# Nanobody side chains against the DUF465 domain-containing protein from Acidobacteriota

Target, DUF465 domain-containing protein: MPSRPSLPTFPSAAGGAACQSVRGGLTDEEVAIAREIRALKEEERALRRALREAERDQRPALQARLAALRAQGLELVARREEARHRRMVLLGHEAP
Starting nanobody: EVQLVESGGGLVQAGGSLRLSCVASGIDIRGSIMAWYRQPPGNERDWVATIGRRGAGYADSVKGRFTVSRDNAKNTLYLQMNSLEPEDTATYYCWDLNDDIWGQGTLVTVSS

Every structure and binding outcome below was computed; none was measured in a laboratory. Residues are numbered sequentially along each chain, so antibody numbering schemes do not apply.

The site on the target is mostly helical, with Ala54 and Glu55 in a loop. It is rich in acid (Glu42, Glu43, Glu53, Glu55), with two basic residues, Arg49 and Arg65, the polar Gln58, and small or greasy patches at Ala46, Leu47, Ala50, Ala61 and Leu62.

In the starting nanobody, Arg53 and Arg54 in CDR2 formed salt bridges with the target's Glu55 and Glu53. Ile33 in CDR1 and Leu97 in CDR3 sat on the greasy surface around Leu62. From the framework, Tyr37 hydrogen-bonded to Glu43 and Arg65, while Trp47 lay against Glu42, Glu43 and Ala46. This design was the first incumbent.

## 1. Aspartate 100 to glutamate

This CDR3 swap ranked about level with the incumbent, which stayed in place. Asp100 had rested against the target's Pro2, near the start of its chain. Glu100 kept no lasting contact, the pose shifted, and the binder's Arg45 came away from Pro5. The two side chains carry the same charge and differ little in size, which may be why so little changed.

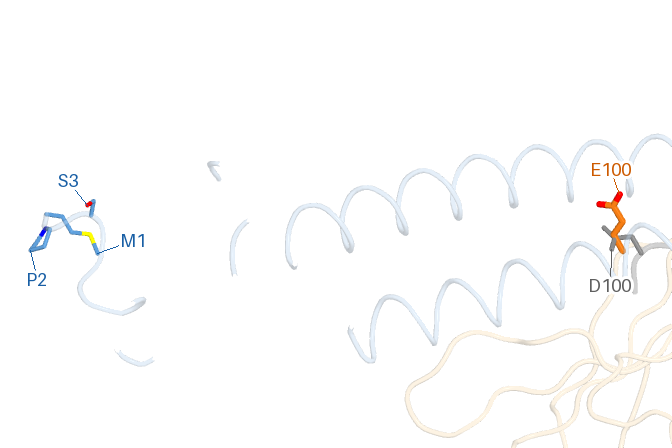
Aspartate 100 to glutamate, with the old side chain in gray, the new one in orange and the target's Met1, Pro2 and Ser3 in blue. In every panel, a dashed line is a polar contact in that particular model; a bond that most other predictions lack is treated as absent in the text.

## 2. Isoleucine 33 to aspartate, leucine 97 to isoleucine

The pair is predicted to be a much weaker binder and was dropped. Ile33 had covered the target's Gln58 and Leu62, and Leu97 had covered Ala61 and Leu62. The model gave no trustworthy placement for the variant, so its new contacts are unknown. A charged aspartate facing greasy Leu62 is a plausible cost, but the two swaps were not tested apart.

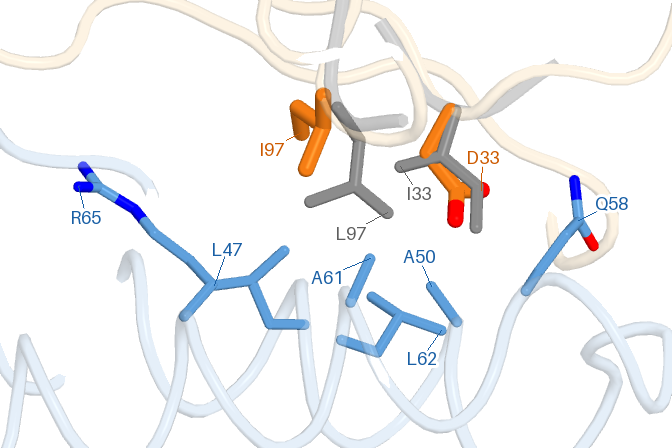
Isoleucine 33 to aspartate and leucine 97 to isoleucine, laid onto the earlier design's pose, with the target's Leu47, Ala50, Gln58, Ala61, Leu62 and Arg65.

## 3. Glycine 31 to tyrosine

Predicted binding was far weaker with this single CDR1 swap, and the incumbent held. Gly31 had made a hydrogen bond from its backbone to the target's Gln58. Where Tyr31 would sit could not be modelled reliably. The old contact does not explain so large a drop, since a backbone bond does not directly depend on the side chain.

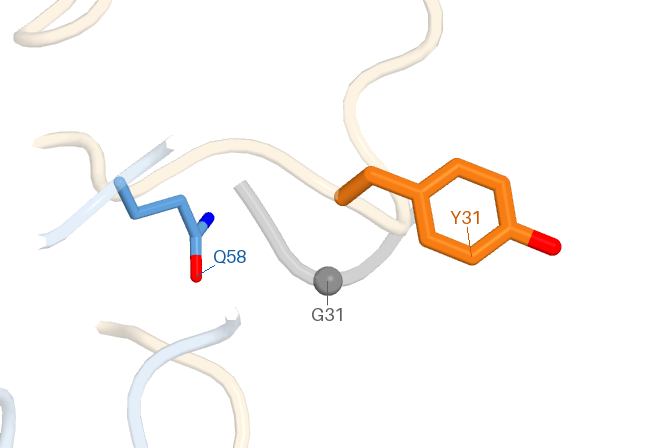
Glycine 31 to tyrosine, laid onto the earlier design's pose, with the target's Gln58.

## 4. Glycine 31 to arginine, serine 32 to asparagine

This double swap ranked better and became the new incumbent. Arg31 kept the backbone hydrogen bond to the target's Gln58 and added a salt bridge with Glu55. Asn32, like Ser32 before it, only grazed Gln58. The pose shifted: Arg54 gained a backbone hydrogen bond to Glu53, while Ile33 left Gln58 and both Arg45 and Trp102 left Pro5. The new pairing of opposite charges probably helped, though neither swap was tried alone.

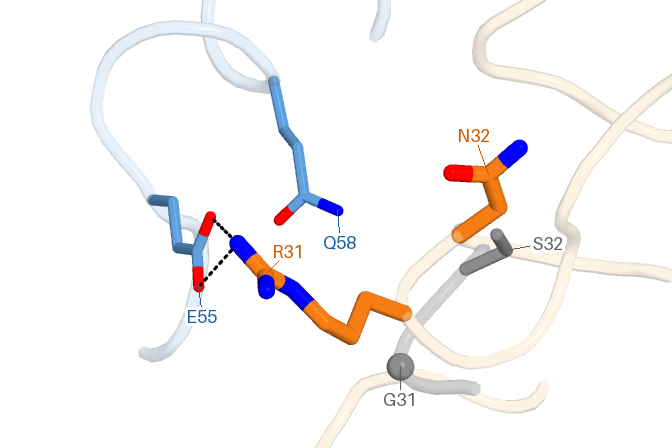
Glycine 31 to arginine and serine 32 to asparagine, with the target's Glu55 and Gln58.

## 5. Alanine 59 to glycine, asparagine 98 to isoleucine

Together these are expected to make a much weaker binder, and neither was kept. Ala59, at the end of CDR2, had only light contact with the target's Glu42. Asn98, in CDR3, had lain against Gln58. The variant's own pose was too uncertain to read. Isoleucine has no polar group to offer Gln58, which may have hurt, but the glycine swap cannot be ruled out as a cause.

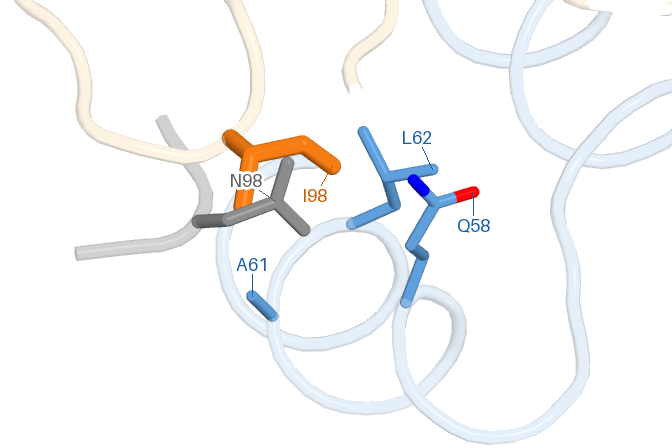
Asparagine 98 to isoleucine, with the target's Gln58, Ala61 and Leu62.

## 6. Leucine 97 to methionine, asparagine 98 to aspartate

The incumbent survived again, as this CDR3 pair ranked far worse. Leu97 had been resting on the target's Ala61, Leu62 and Arg65, with Asn98 beside it on Gln58. No dependable pose came back for the variant. Methionine is still greasy, while aspartate puts a negative charge where a neutral side chain had been. The contacts do not show which swap did the damage.

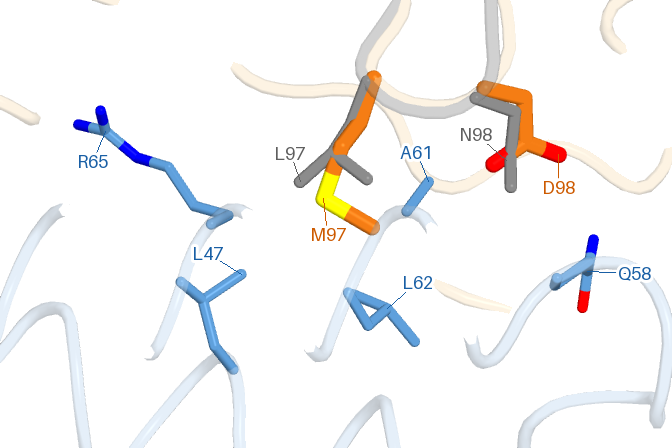
Leucine 97 to methionine and asparagine 98 to aspartate, laid onto the earlier design's pose, with the target's Leu47, Gln58, Ala61, Leu62 and Arg65.

## 7. Arginine 53 to asparagine

This lone CDR2 swap is predicted to boost binding, and it was carried forward. Arg53 had been in contact with the target's Glu55 and formed a salt bridge with it. The side chain of Asn53 instead hydrogen-bonded to the backbone of Glu53 and to Gln58. Elsewhere, Ile33 lost its contact with Ala50. Arg31 still paired with Glu55, so the lost salt bridge may have been partly redundant by then.

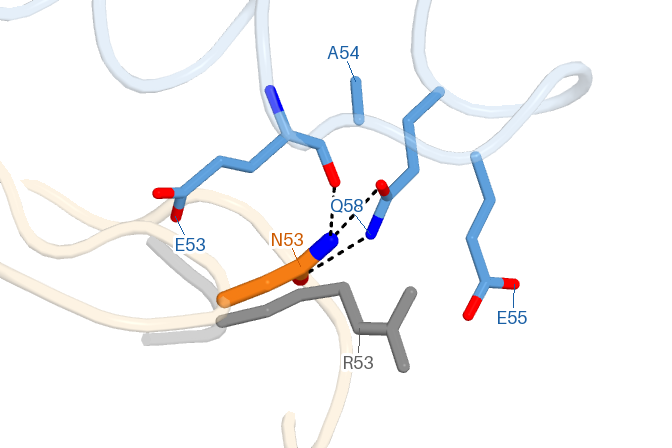
Arginine 53 to asparagine, with the target's Glu53, Ala54, Glu55 and Gln58.

## 8. Glycine 57 to glutamate

Predicted binding was much weaker, so glycine stayed. Gly57, in CDR2, had made slight contact with the target's Ala46 and Arg49. Glu57 pressed against both and formed a salt bridge with Arg49, which looks like a gain in isolation. But the pose shifted, and Asn53 lost its hydrogen bonds to the backbone of Glu53 and to Gln58. The new charge pair probably did not repay that disruption.

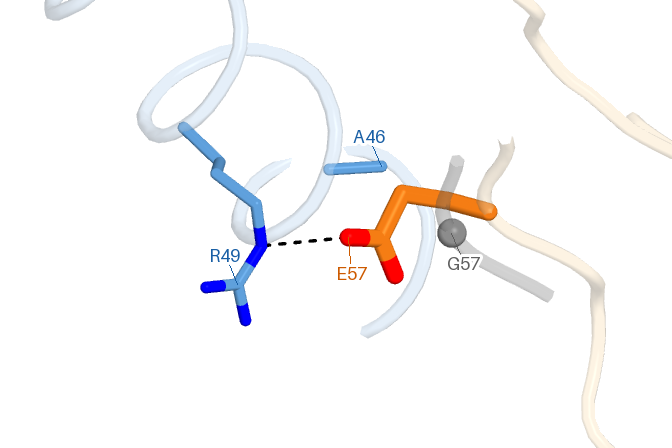
Glycine 57 to glutamate, with the target's Ala46 and Arg49.

## 9. Aspartate 28 to threonine, leucine 97 to glutamate

This pair is expected to be a far weaker binder than the incumbent, which remained. Asp28, in CDR1, had no lasting contact with the target. Leu97 had been set against Ala61, Leu62 and Arg65. The variant could not be placed with confidence. Glutamate could in principle pair with Arg65, but its charge suits Ala61 and Leu62 poorly. That makes position 97 the likelier culprit, without proving it.

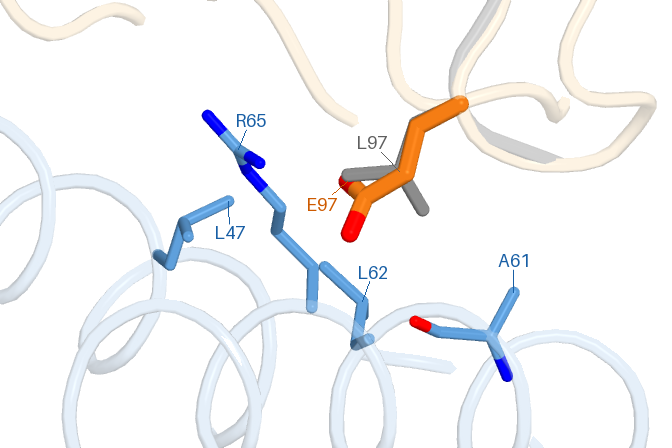
Leucine 97 to glutamate, laid onto the earlier design's pose, with the target's Leu47, Ala61, Leu62 and Arg65.

## 10. Asparagine 53 to histidine, glycine 55 to leucine

Both swaps fell within CDR2, and together they ranked far worse and were discarded. Asn53 had supplied the hydrogen bonds to the backbone of the target's Glu53 and to Gln58, while Gly55 had just met Glu53. The model did not settle on a believable pose for the variant. Leucine offers nothing polar to a charged glutamate, a possible reason, but the histidine swap may share the blame.

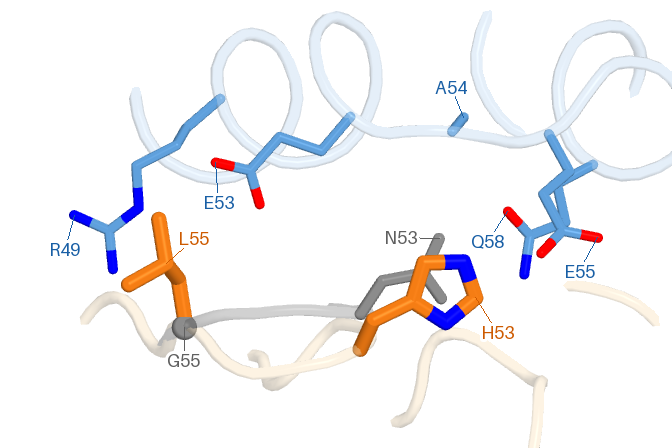
Asparagine 53 to histidine and glycine 55 to leucine, laid onto the earlier design's pose, with the target's Arg49, Glu53, Ala54, Glu55 and Gln58.

## 11. Alanine 56 to aspartate

On its own, this CDR2 swap is predicted to diminish binding greatly, and alanine was retained. Ala56 had made a backbone hydrogen bond to the target's Arg49. Charge alone would suggest that an aspartate near Arg49 should be welcome. The variant had no reliable pose, and the known contacts do not explain the failure.

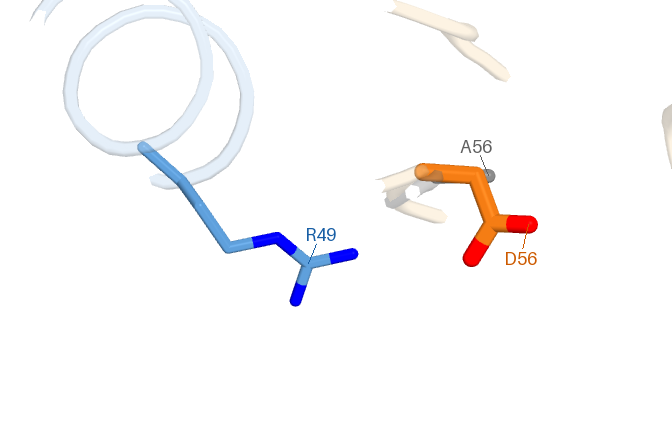
Alanine 56 to aspartate, laid onto the earlier design's pose, with the target's Arg49.

## 12. Isoleucine 33 to threonine, asparagine 53 to arginine, glycine 55 to histidine

The triple swap is expected to be a stronger binder, and it replaced the incumbent. Ile33 had touched the target's Leu62; Thr33 touched both Leu62 and Ala50. Arg53 gave up asparagine's hydrogen bonds but contacted Glu53, made a backbone hydrogen bond to it and formed a salt bridge with Glu55. His55 lay against Arg49 and Glu53, hydrogen-bonding to Glu53 through both backbone and side chain.

Around them, Arg31 now touched Glu55, Asn32 hydrogen-bonded to Gln58, and Leu97 made a backbone hydrogen bond to Arg65. In exchange, Tyr37 lost its hydrogen bond to Arg65, Arg54 its contact with Glu53, and Leu97 its contact with Ala61. More polar and charged contact with the acidic loop region probably helped, but the three swaps cannot be ranked among themselves.

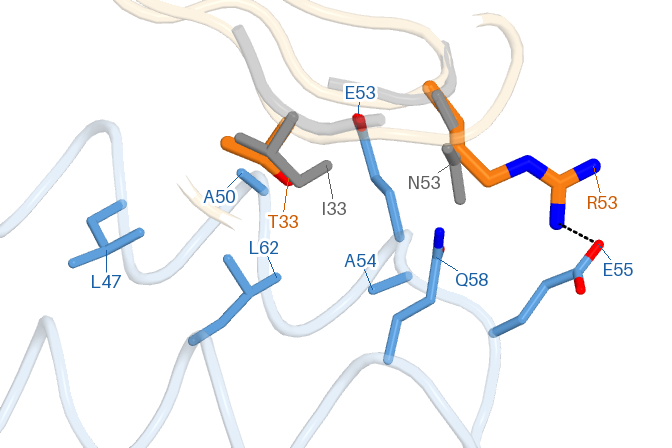
Asparagine 53 to arginine and isoleucine 33 to threonine, with the target's Leu47, Ala50, Glu53, Ala54, Glu55, Gln58 and Leu62.

## 13. Leucine 97 to tyrosine

Tested alone, this swap ranked far worse, and leucine was kept. Leu97 had been resting on the target's Arg65 and making a backbone hydrogen bond to it. Tyr97 had no pose worth interpreting. Its larger aromatic ring may simply not fit where leucine did.

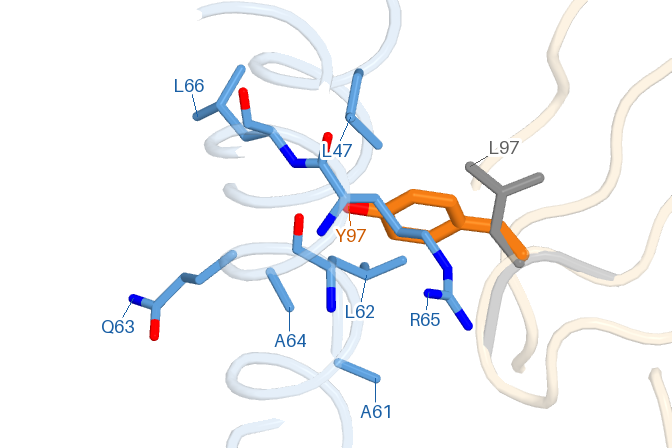
Leucine 97 to tyrosine, laid onto the earlier design's pose, with the target's Leu47, Ala61, Leu62, Gln63, Ala64, Arg65 and Leu66.

## 14. Leucine 97 to arginine, aspartate 100 to serine

Predicted binding was again far weaker, and the incumbent stood. Leu97 had its two contacts with the target's Arg65, and Asp100 now touched that same residue and formed a salt bridge with it. The variant's placement was unreliable. Both changes run against the charge of Arg65: one brings a second positive charge near it, and the other removes its negative partner. Their shares cannot be separated.

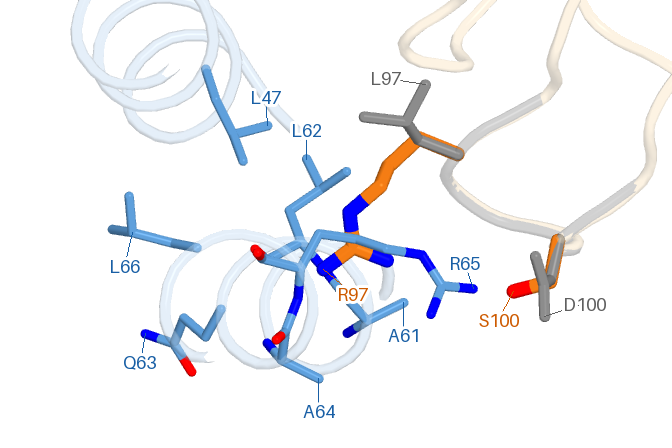
Leucine 97 to arginine and aspartate 100 to serine, laid onto the earlier design's pose, with the target's Leu47, Ala61, Leu62, Gln63, Ala64, Arg65 and Leu66.

## 15. Glycine 52 to serine, arginine 53 to proline, asparagine 98 to aspartate

This trio is predicted to bind much more weakly and went no further. Gly52 had made light contact with the target's Ala50 and Glu53. Arg53 had its contacts with Glu53 and its salt bridge with Glu55, and the side chain of Asn98 had hydrogen-bonded to the backbone of Gln58. The new pose was too doubtful to use. Proline cannot replace arginine's positive charge, one likely cost among three changes.

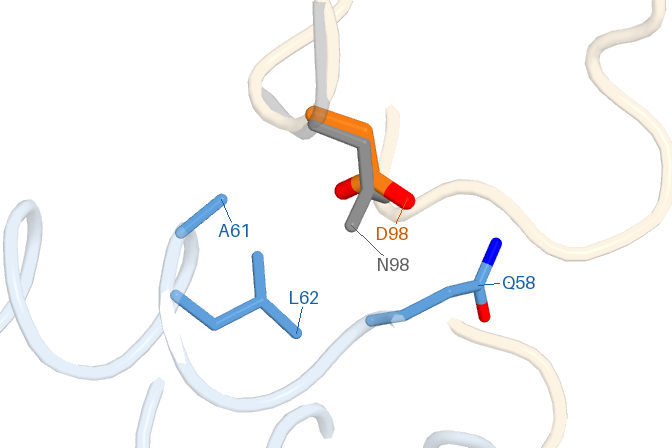
Asparagine 98 to aspartate, laid onto the earlier design's pose, with the target's Gln58, Ala61 and Leu62.

## 16. Arginine 53 to glutamine, arginine 54 to threonine

Losing both CDR2 arginines is expected to give a far weaker binder, and the incumbent kept them. Arg53 had paired with the target's Glu55 and contacted Glu53; Arg54 had a backbone hydrogen bond to Glu53. No firm pose emerged for the variant. Removing two positive charges beside an acidic surface fits the result, though the swaps came together.

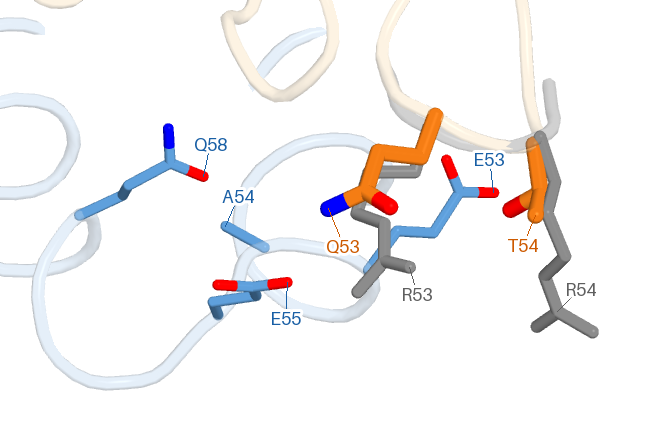
Arginine 53 to glutamine and arginine 54 to threonine, laid onto the earlier design's pose, with the target's Glu53, Ala54, Glu55 and Gln58.

## 17. Arginine 31 to serine, histidine 55 to glycine

This pair ranked far worse and was rejected. Arg31 had formed the salt bridge with the target's Glu55 and a backbone hydrogen bond to Gln58, while His55 had bonded to Glu53 and touched Arg49. The variant's pose was not dependable. Serine and glycine are too small and uncharged to replace those side-chain contacts, but the loss cannot be divided between them.

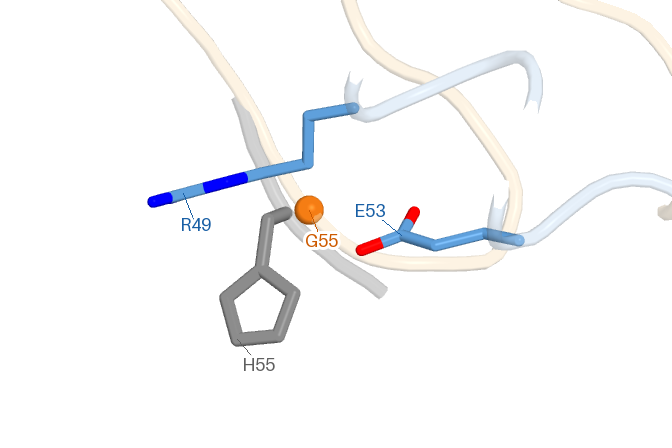
Histidine 55 to glycine, laid onto the earlier design's pose, with the target's Arg49 and Glu53.

## 18. Asparagine 32 to serine

Predicted binding was about unchanged, so the incumbent stayed. Asn32 had hydrogen-bonded to the target's Gln58, whereas Ser32 only skimmed it. Leu97 also lost both its contacts with Arg65, Asp100 no longer lay against Arg65, and the binder's Glu44 came near the like-charged Glu36. The contacts do not explain why these losses cost so little.

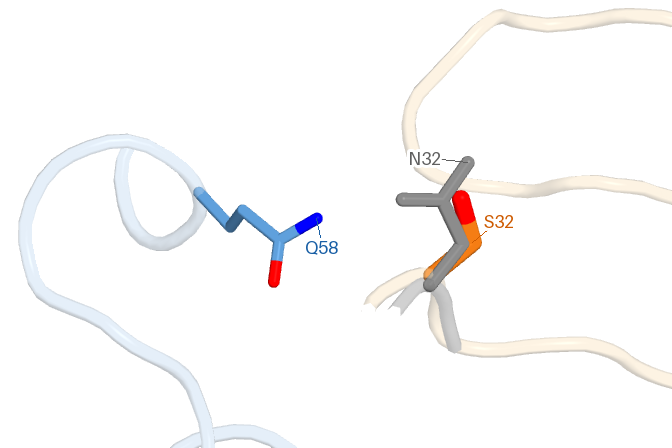
Asparagine 32 to serine, with the old binder laid onto the new pose and the target's Gln58 drawn.

## The design that came out ahead

The overall best was the design from round 12, predicted to be a far stronger binder than the starting nanobody. It differs from the start by Arg31, Asn32, Thr33 and His55; position 53 went to asparagine and came back to arginine.

Final nanobody: EVQLVESGGGLVQAGGSLRLSCVASGIDIRRNTMAWYRQPPGNERDWVATIGRRHAGYADSVKGRFTVSRDNAKNTLYLQMNSLEPEDTATYYCWDLNDDIWGQGTLVTVSS

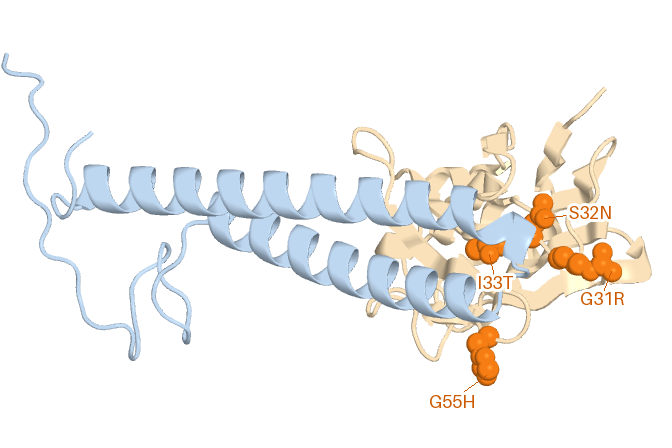
The whole final complex, with the target in pale blue, the binder in pale orange and the side chains that differ from the start as orange spheres.

## What this target wants from a binder

The predictions favor positive and polar side chains facing the target's acidic Glu53 and Glu55. Arg31, Arg53 and His55 fill that role in the final design. Position 53 depends on its surroundings: asparagine beat arginine in one setting, and arginine returned as part of a better triple. Histidine, proline and glutamine there all came in losing combinations.

At position 33, facing Ala50 and Leu62, isoleucine and threonine both served, while aspartate failed in company. Leucine is the safest choice at 97: tyrosine failed alone, and isoleucine, methionine, glutamate and arginine failed alongside other swaps. Asparagine is favored at 98, next to Gln58, though its replacements were never isolated. An acid at 100 can pair with Arg65; glutamate matched aspartate early on, before that pairing was present.

The clearest warnings are at 56 and 57, where adding an acid was predicted to be very costly even as a single swap, despite Arg49 nearby. Small residues should stay there. Position 32 looks forgiving between asparagine and serine. Tyr37 and Trp47 reach Glu43 and its neighbors, but they were never varied, so keeping them is prudent rather than proven.